Replacing residues in a nanobody against dephospho-CoA kinase

The target was dephospho-CoA kinase: MKIIGLTGGTGSGKSTVVLLLSQLTKAYIIDADKIGHQIILKGQPAYYDIIQHFGREILKEDGEINRKCLGKIVFSDKNSLKILNQITHPRIKEEILKKIEQIKKSYSSYNYIVIDAALLIEAQLHKIVDEVWVVYAEEEKRIQRIMKRDGLNMEQAANRIKAQMPWEEMKKYADQIIDNGKDEEFTLKQLKCIVSKDINF

The starting nanobody, numbered sequentially along its chain, was: QVQLVESGGGLVQAEGSLRLSCLVSGDAFSDYALGWYRQAPGKQREFVARIRADDRKRYADSVRGRFTISKDNSKKTLYLQMGSLQPEDTAVYYCRLVSLDDYWGQGTQVTVSS

Co-folded model of the target and the binder:
């Protein structure tokens, strides 16, 4: 069983790779972005730490954190982003490690555990996996996909991409690169090659 | 534009050692992961070792503790130091550069006699 960190820039099609890999082999998917949302729910330790630092002004009427409001604050202030990350990243990592140990103890026959994380490298999750797989697509295709998916104009989509780790940096962390800039058959061929060459019989 | 040339293969006795080299032409050497794969007669090509551009190393279970991957950025050369060789290590060894394009060397034969 191998632990994979799966990442890629917005619009690269990471979800397509997850789907195809799950059809190709037995893989357990850990959605790190979902864990990030769960650990800041009302009653969680990170919830109280966030409120203590950012104030109650970031709460919705139901008492849950207004992620849009918090996002505005951390987008405009790098120090606030650093503090939010210091509160959340260790807890996300802890939850992922717990899930990995649970799967190992379950006597399951999974070939892969996949940590599906948009911010895999930024959250230092690349350090707890066996391999990092990076999903790639050309910037122009990513822009088109973001525009369709999110209803953004070209400039807004391009700005989303510019806010992320550039390809030239991200590729340096990759054990495998999966080009999802062409058709689904091309993506699947690459995954088949990786699975057949990486798994000992 | 990228070419990979393996060398250092040969015949060696069991428990012996060999060092494989892979010279990588072009500018991609320090930007991507580099790896070694092997193919025994009648078998599929299998992963042996990889070193990432950030220098993190990974090994197949069958070679862990016996083989060491390394690189020299100034010489644009990838190395595989193979120790405690066994007949089961007999294969053609291939160098790979892990990029958007799939670059492989021609292979170098390693034969381990008992």
């Amino acid at each position: 069983m191998k632990i994979i960190g799966l990442t890629g820039g917005t619009g690269s099609g990471k979800s397509t790779v997850v789907l195809l890999l799950s059809q190709l082999t037995k893989a357990y998917i850990i959605d790190a972005d979902k864990i990030g949302h769960q650990i800041i729910l009302k009653g969680q330790p990170a919830y109280y730490d966030i409120i203590q630092h950012f104030g109650r002004e970031i709460l919705k009427e139901d008492g849950e954190i207004n992620r849009k409001c918090l996002g505005k604050i951390v987008f405009s202030d790098k120090n606030s982003l650093k503090i939010l990350n210091q509160i959340t990243h260790p807890r996300i990592k802890e939850e992922i490690l717990k899930k990995i140990e649970q799967i190992k103890k379950s006597y399951s026959s999974y070939n892969y555990i996949v940590i599906d994380a948009a911010l895999l490298i930024e959250a230092q999750l690349h350090k707890i996996v066996d391999e990092v797989w990076v999903v790639y697509a050309e910037e122009e295709k990513r822009i088109q996909r973001i525009m369709k998916r999110d209803g953004l104009n070209m400039e807004q989509a391009a700005n989303r991409i510019k806010a992320q780790m550039p390809w030239e940096e991200m590729k340096k962390y990759a054990d495998q690169i999966i080009d999802n800039g062409k058709d689904e058959e091309f993506t699947l061929k690459q995954l088949k090659c990786i699975v057949s060459k990486d798994i000992n019989f | 534009q990228v070419q990979l040339v393996e060398s250092g293969g040969g015949l060696v006795q069991a428990e012996g050692s060999l060092r494989l080299s892979c010279l990588v032409s072009g500018d991609a050497f320090s930007d991507y992961a580099l790896g070694w794969y092997r193919q025994a007669p009648g078998k599929q090509r299998e992963f042996v070792a990889r070193i990432r551009a950030d220098d993190r190393k990974r090994y197949a279970d069958s070679v862990r503790g016996r083989f060491t991957i390394s690189k020299d950025n100034s010489k644009k050369t990838l190395y595989l130091q193979m120790g405690s060789l066994q007949p089961e290590d007999t294969a053609v060894y291939y160098c790979r550069l892990v990029s958007l394009d799939d670059y492989w060397g021609q292979g170098t034969q390693v034969t381990v006699s008992s």

All structures and binding outcomes here were predicted by computer, and none was measured.

The Asp31 to Arg mutant of the binder was predicted to lose much of its affinity. In the starting design, this CDR1 aspartate lay against the target's Lys171 and formed a salt bridge with it. The mutant could not be placed on the target with confidence. Arginine probably turned an attraction into a repulsion between positive charges. The starting design remained the running best.

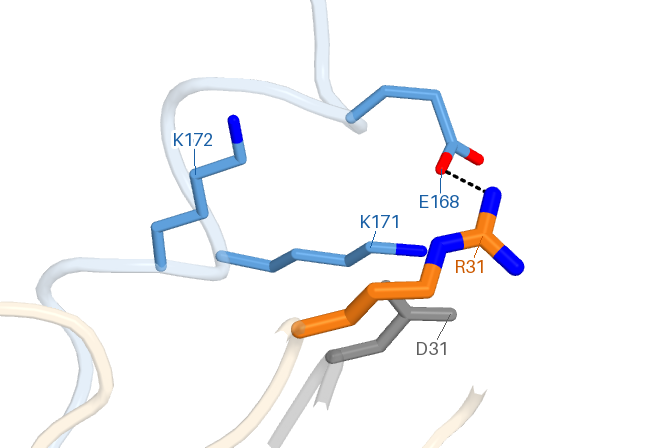
Binder Asp31 to Arg beside target Glu168, Lys171 and Lys172, with the old side chain gray, the new one orange and target residues blue. Throughout, dashed lines are the polar contacts of just the one model drawn; the description keeps to bonds found in a majority of the models.

With Arg52 to Tyr in CDR2 and Leu100 to Phe in CDR3, the binder ended up far weaker in the prediction. Its Arg52 had lain along the target's Tyr173, Ala174 and Asp175, hydrogen bonding to the Tyr173 backbone and pairing with the Asp175 charge. Its Leu100 had rested on the target's Tyr136, Ile177 and Asp179. No reliable binding arrangement emerged. Tyrosine could not supply the salt bridge, but either replacement might have caused the loss, and neither was kept.

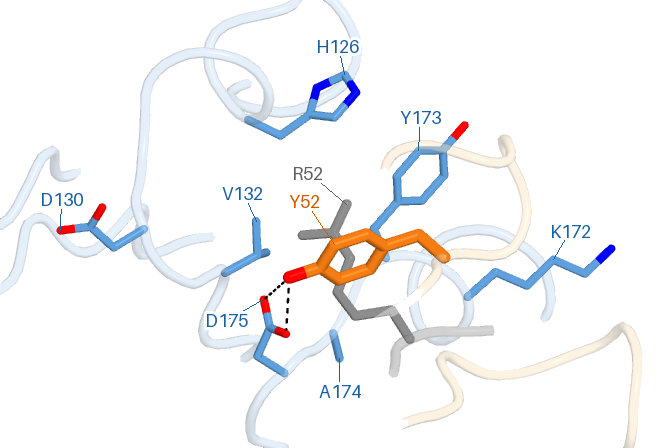
Binder Arg52 to Tyr, with target residues including Tyr173, Ala174 and Asp175.

Changing Ala53 to Gly in CDR2 and Asp101 to Asn in CDR3 tightened the binder's predicted hold. The alanine had leaned on the target's Lys172, whereas glycine made a backbone-to-backbone hydrogen bond with it. The binder's Asp54 also settled against target Tyr173, while its Leu100 left target Asp179. Binder position 101 had no lasting contact before or after. Losing the methyl group may have let the backbones approach, though this mutant alone could not separate the replacements. Both were carried into the new running best.

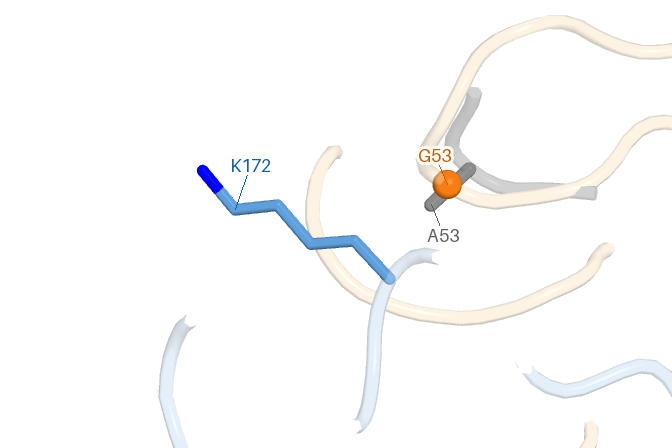
Binder Ala53 to Gly beside target Lys172.

The mutant with Tyr32 to Gln in CDR1 and Arg52 to Gln lost a great deal of predicted affinity. The binder's Tyr32 had touched both Lys171 and Ile177 of the target; glutamine hydrogen bonded to Lys171 but no longer reached Ile177. Binder Gln52 offered only a hydrogen bond to target Asp175 in place of arginine's salt bridge and broad contact. The salt bridges from binder Asp31 to target Lys171 and binder Arg50 to target Glu131 also disappeared. The new hydrogen bonds apparently could not repay these losses, and the pair was dropped.

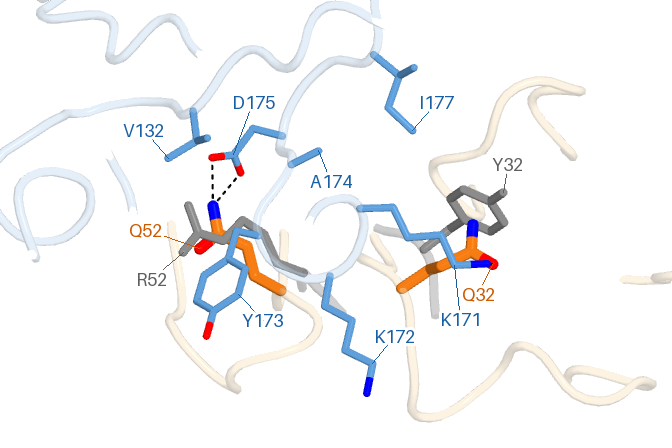
Binder Tyr32 to Gln and Arg52 to Gln, with target residues including Lys171, Asp175 and Ile177.

Swapping Asp31 to Leu and Leu100 to Ile left a much weaker binder in the model. Binder Leu31 still touched the target's Lys171 but could not form the salt bridge. Binder Ile100 preserved the leucine's contacts with target Tyr136 and Trp167 and added Asp179. The missing charge pair seemed the likelier cause, in keeping with the arginine result at position 31, although isoleucine was not tested alone. The running best stood.

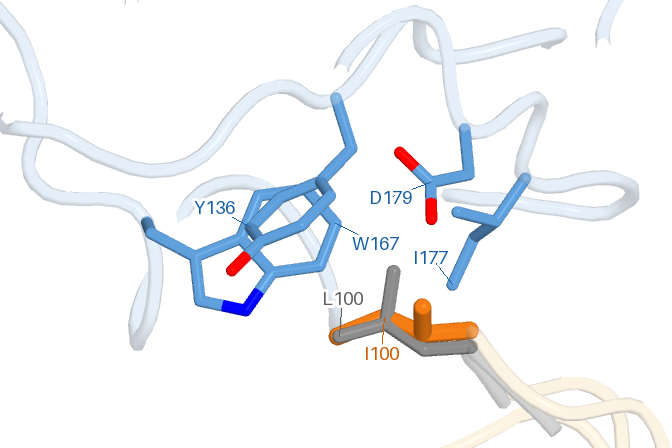
Binder Leu100 to Ile among target Tyr136, Trp167, Ile177 and Asp179.

Replacing Asp54 with Glu in CDR2 loosened the computed hold sharply. The aspartate had hydrogen bonded through its backbone to the backbone of target Lys172 and nestled against Tyr173 at the end of that helix. With glutamate, the model found no convincing complex. The charge was unchanged, so the extra methylene probably spoiled a close fit or the shape of the loop. Aspartate stayed.

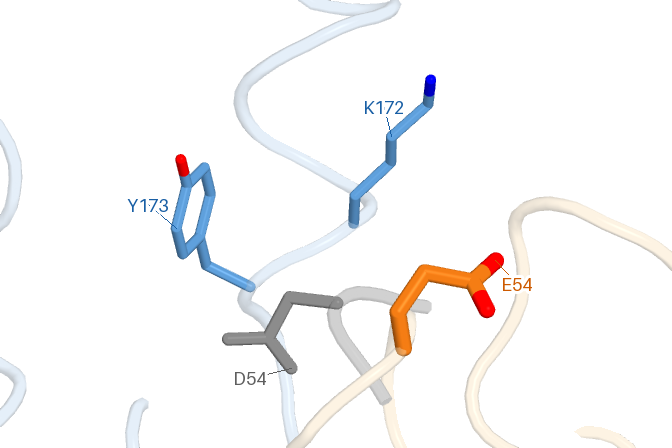
Binder Asp54 to Glu, laid onto the earlier design's pose, beside target Lys172 and Tyr173.

The Arg52 to Trp mutant was predicted to lose affinity heavily, and its position on the target became uncertain. Tryptophan offered a broad surface but no positive charge for the target's Asp175, and its rigid rings may have fitted poorly where the flexible arginine had lain. This single replacement showed that altering binder position 52 was enough for a large predicted loss. Arginine was retained.

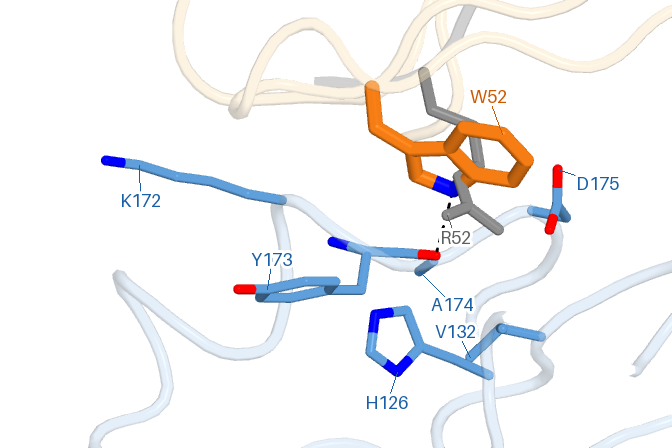
Binder Arg52 to Trp, with target residues including Tyr173, Ala174 and Asp175.

With Tyr32 swapped to Phe, the binder was expected to bind about as well as the running best. Phenylalanine touched the target's Lys171 and Ile177 just as tyrosine had, though binder Arg58 lost some contact with target Glu131. This suggested that the ring did the work and the hydroxyl added little. With nothing gained, tyrosine stayed.

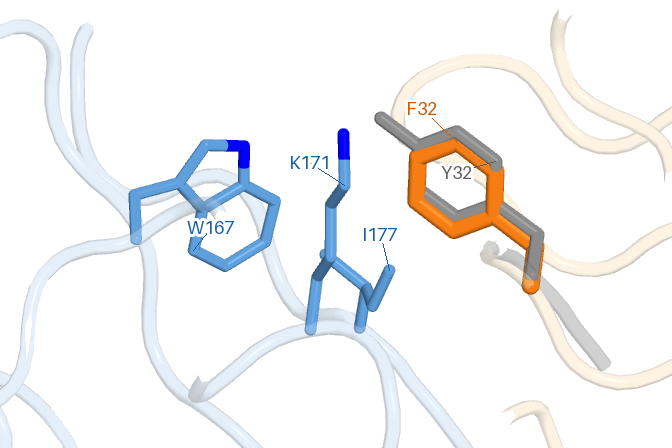
Binder Tyr32 to Phe near target Trp167, Lys171 and Ile177.

The replacement of Arg56 with Thr in CDR2 gave a tighter predicted hold. The arginine had only grazed the target's His126 and Lys127, and threonine made no persistent contact. Some interactions even vanished, including the salt bridge from binder Arg50 to target Glu131 and the hydrogen bond from binder Arg52 to the target's Tyr173 backbone. The contacts therefore did not explain the gain, though removing a positive charge near target Lys127 may have helped. This mutant became the running best.

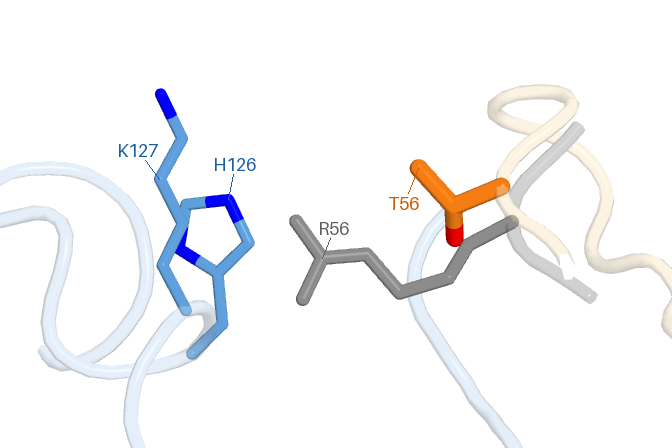
Binder Arg56 to Thr near target His126 and Lys127.

The Gly53 to Ala mutant, which restored the original residue, lost predicted affinity. Alanine again leaned on the target's Lys172, but binder positions 53 and 54 both lost their backbone hydrogen bonds to it. Binder Arg52 regained its bond to the target's Tyr173 backbone while losing some contact with Asp175. Tested alone, this reversal supported the idea that even a methyl group hindered the backbones from pairing. Glycine was kept.

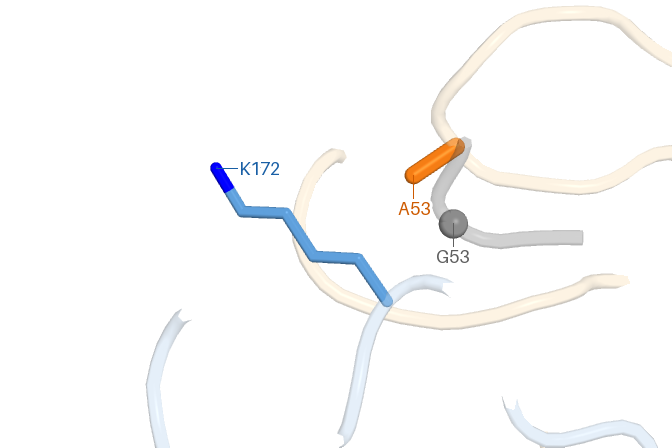
Binder Gly53 to Ala beside target Lys172.

Swapping Ser99 to Asp in CDR3 made the binder far weaker by prediction. Both side chains merely brushed the target's Ile177, and the differences appeared elsewhere. Binder Asp31 switched its salt bridge from target Lys171 to Lys172, binder Tyr32 left target Ile177, and binder Asp102 lost its salt bridge with target Lys197. A charged group here may have disturbed the loop and shifted how the binder sat. The replacement was discarded.

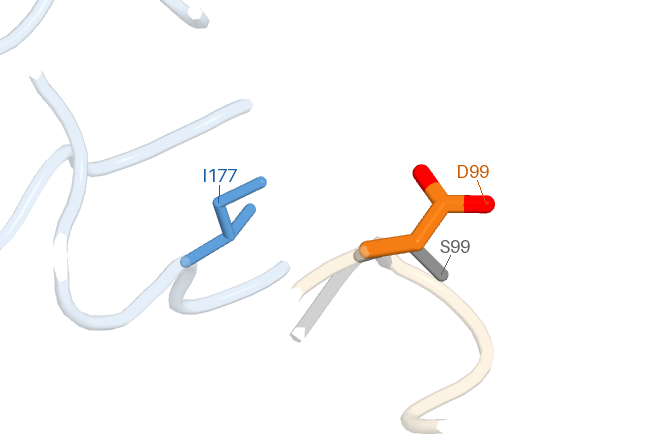
Binder Ser99 to Asp near target Ile177.

Changing Ala28 to Leu and Leu34 to Val, both in CDR1, tightened the modelled hold. Neither position touched the target consistently before or after, so contacts offered no explanation. The replacements might have adjusted the loop carrying the binder's Asp31 and Tyr32, but neither could be credited separately. Both entered the running best.

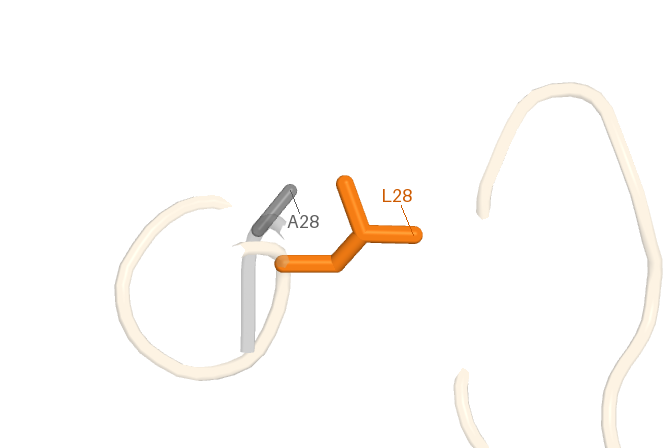
Binder Ala28 to Leu, with no target residue close enough to be drawn.

The Ser99 to Arg mutant lost predicted affinity. Like serine, arginine only skimmed the target's Ile177, and the binder's Leu100 gained contact with that residue, so the contacts did not account for the decline. Since both charges had fared poorly, the position seemed to prefer a small, neutral side chain. Serine remained.

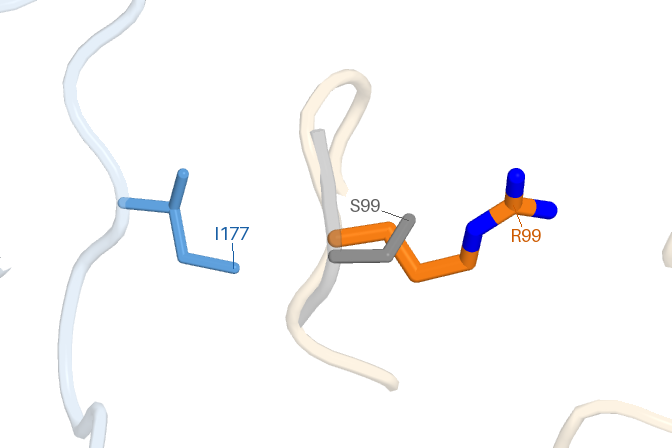
Binder Ser99 to Arg near target Ile177.

With Asp54 swapped to Glu in the updated running best, the binder ended up much weaker in the prediction. Aspartate had still been holding the target's Lys172 backbone and touching Tyr173, and glutamate again yielded no dependable complex. The intervening improvements had apparently not made the longer side chain acceptable, so it was set aside.

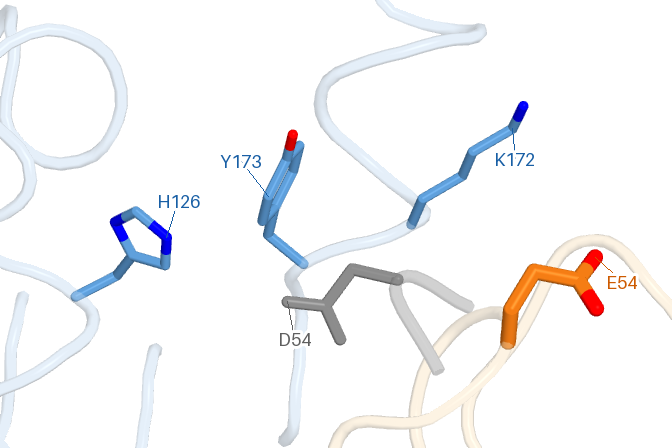
Binder Asp54 to Glu, laid onto the earlier design's pose, near target His126, Lys172 and Tyr173.

Replacing Ala33 with Leu in CDR1 and Arg96 with Val in CDR3 loosened the predicted hold greatly. The alanine had scarcely reached the target's Ala174, while leucine pressed against Asp175. The arginine had hydrogen bonded to target Gln176, despite lying near the like charge of Lys197, and valine lost contact altogether. Either the missing bond or a greasy group against the target's aspartate could have been responsible. Neither replacement was kept.

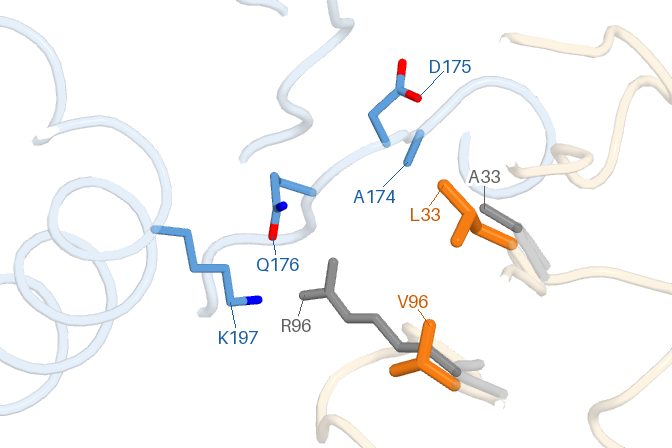
Binder Ala33 to Leu and Arg96 to Val, with target Ala174, Asp175, Gln176 and Lys197.

The best design overall carried Ala28 to Leu, Leu34 to Val, Ala53 to Gly, Arg56 to Thr and Asp101 to Asn. It was predicted to bind far better than the start, with a confidently modelled interface.

Its sequence was: QVQLVESGGGLVQAEGSLRLSCLVSGDLFSDYAVGWYRQAPGKQREFVARIRGDDTKRYADSVRGRFTISKDNSKKTLYLQMGSLQPEDTAVYYCRLVSLNDYWGQGTQVTVSS

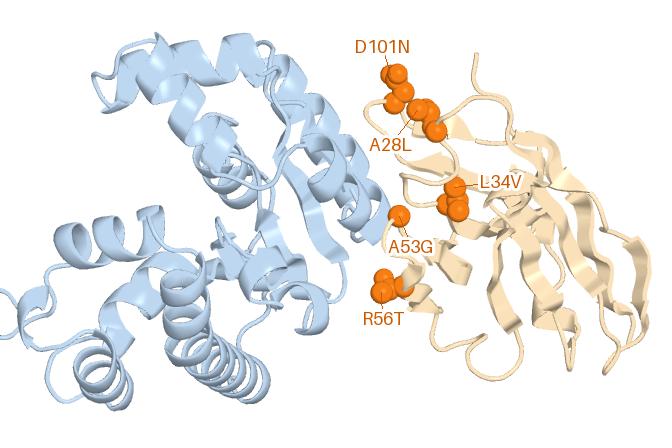
The whole final complex, with the target pale blue, the binder pale orange and side chains that differ from the start as orange spheres.

The predictions favored a binder fitted closely to the target's stretch from Lys171 to Ile177. They called for aspartate at binder position 31 to pair with target Lys171, an aromatic ring at 32 to span Lys171 and Ile177, and arginine at 52 to meet Asp175. Glycine at binder 53 and aspartate at 54 suited backbone bonding to target Lys172. Away from firm contacts, they preferred threonine to arginine at binder 56, and serine at 99.

Around this core, binder Arg50 paired with target Asp175, binder Arg58 with target Glu131, and binder Asp102 with target Lys197. Binder Arg96 bonded to target Gln176, Leu100 rested on target Tyr136, and framework Trp104 lay against target Lys197, though none of these supporting positions was tested alone. The predictions argued against giving up the charges at binder positions 31 and 52, enlarging 53 or 54, or putting a charge at 99.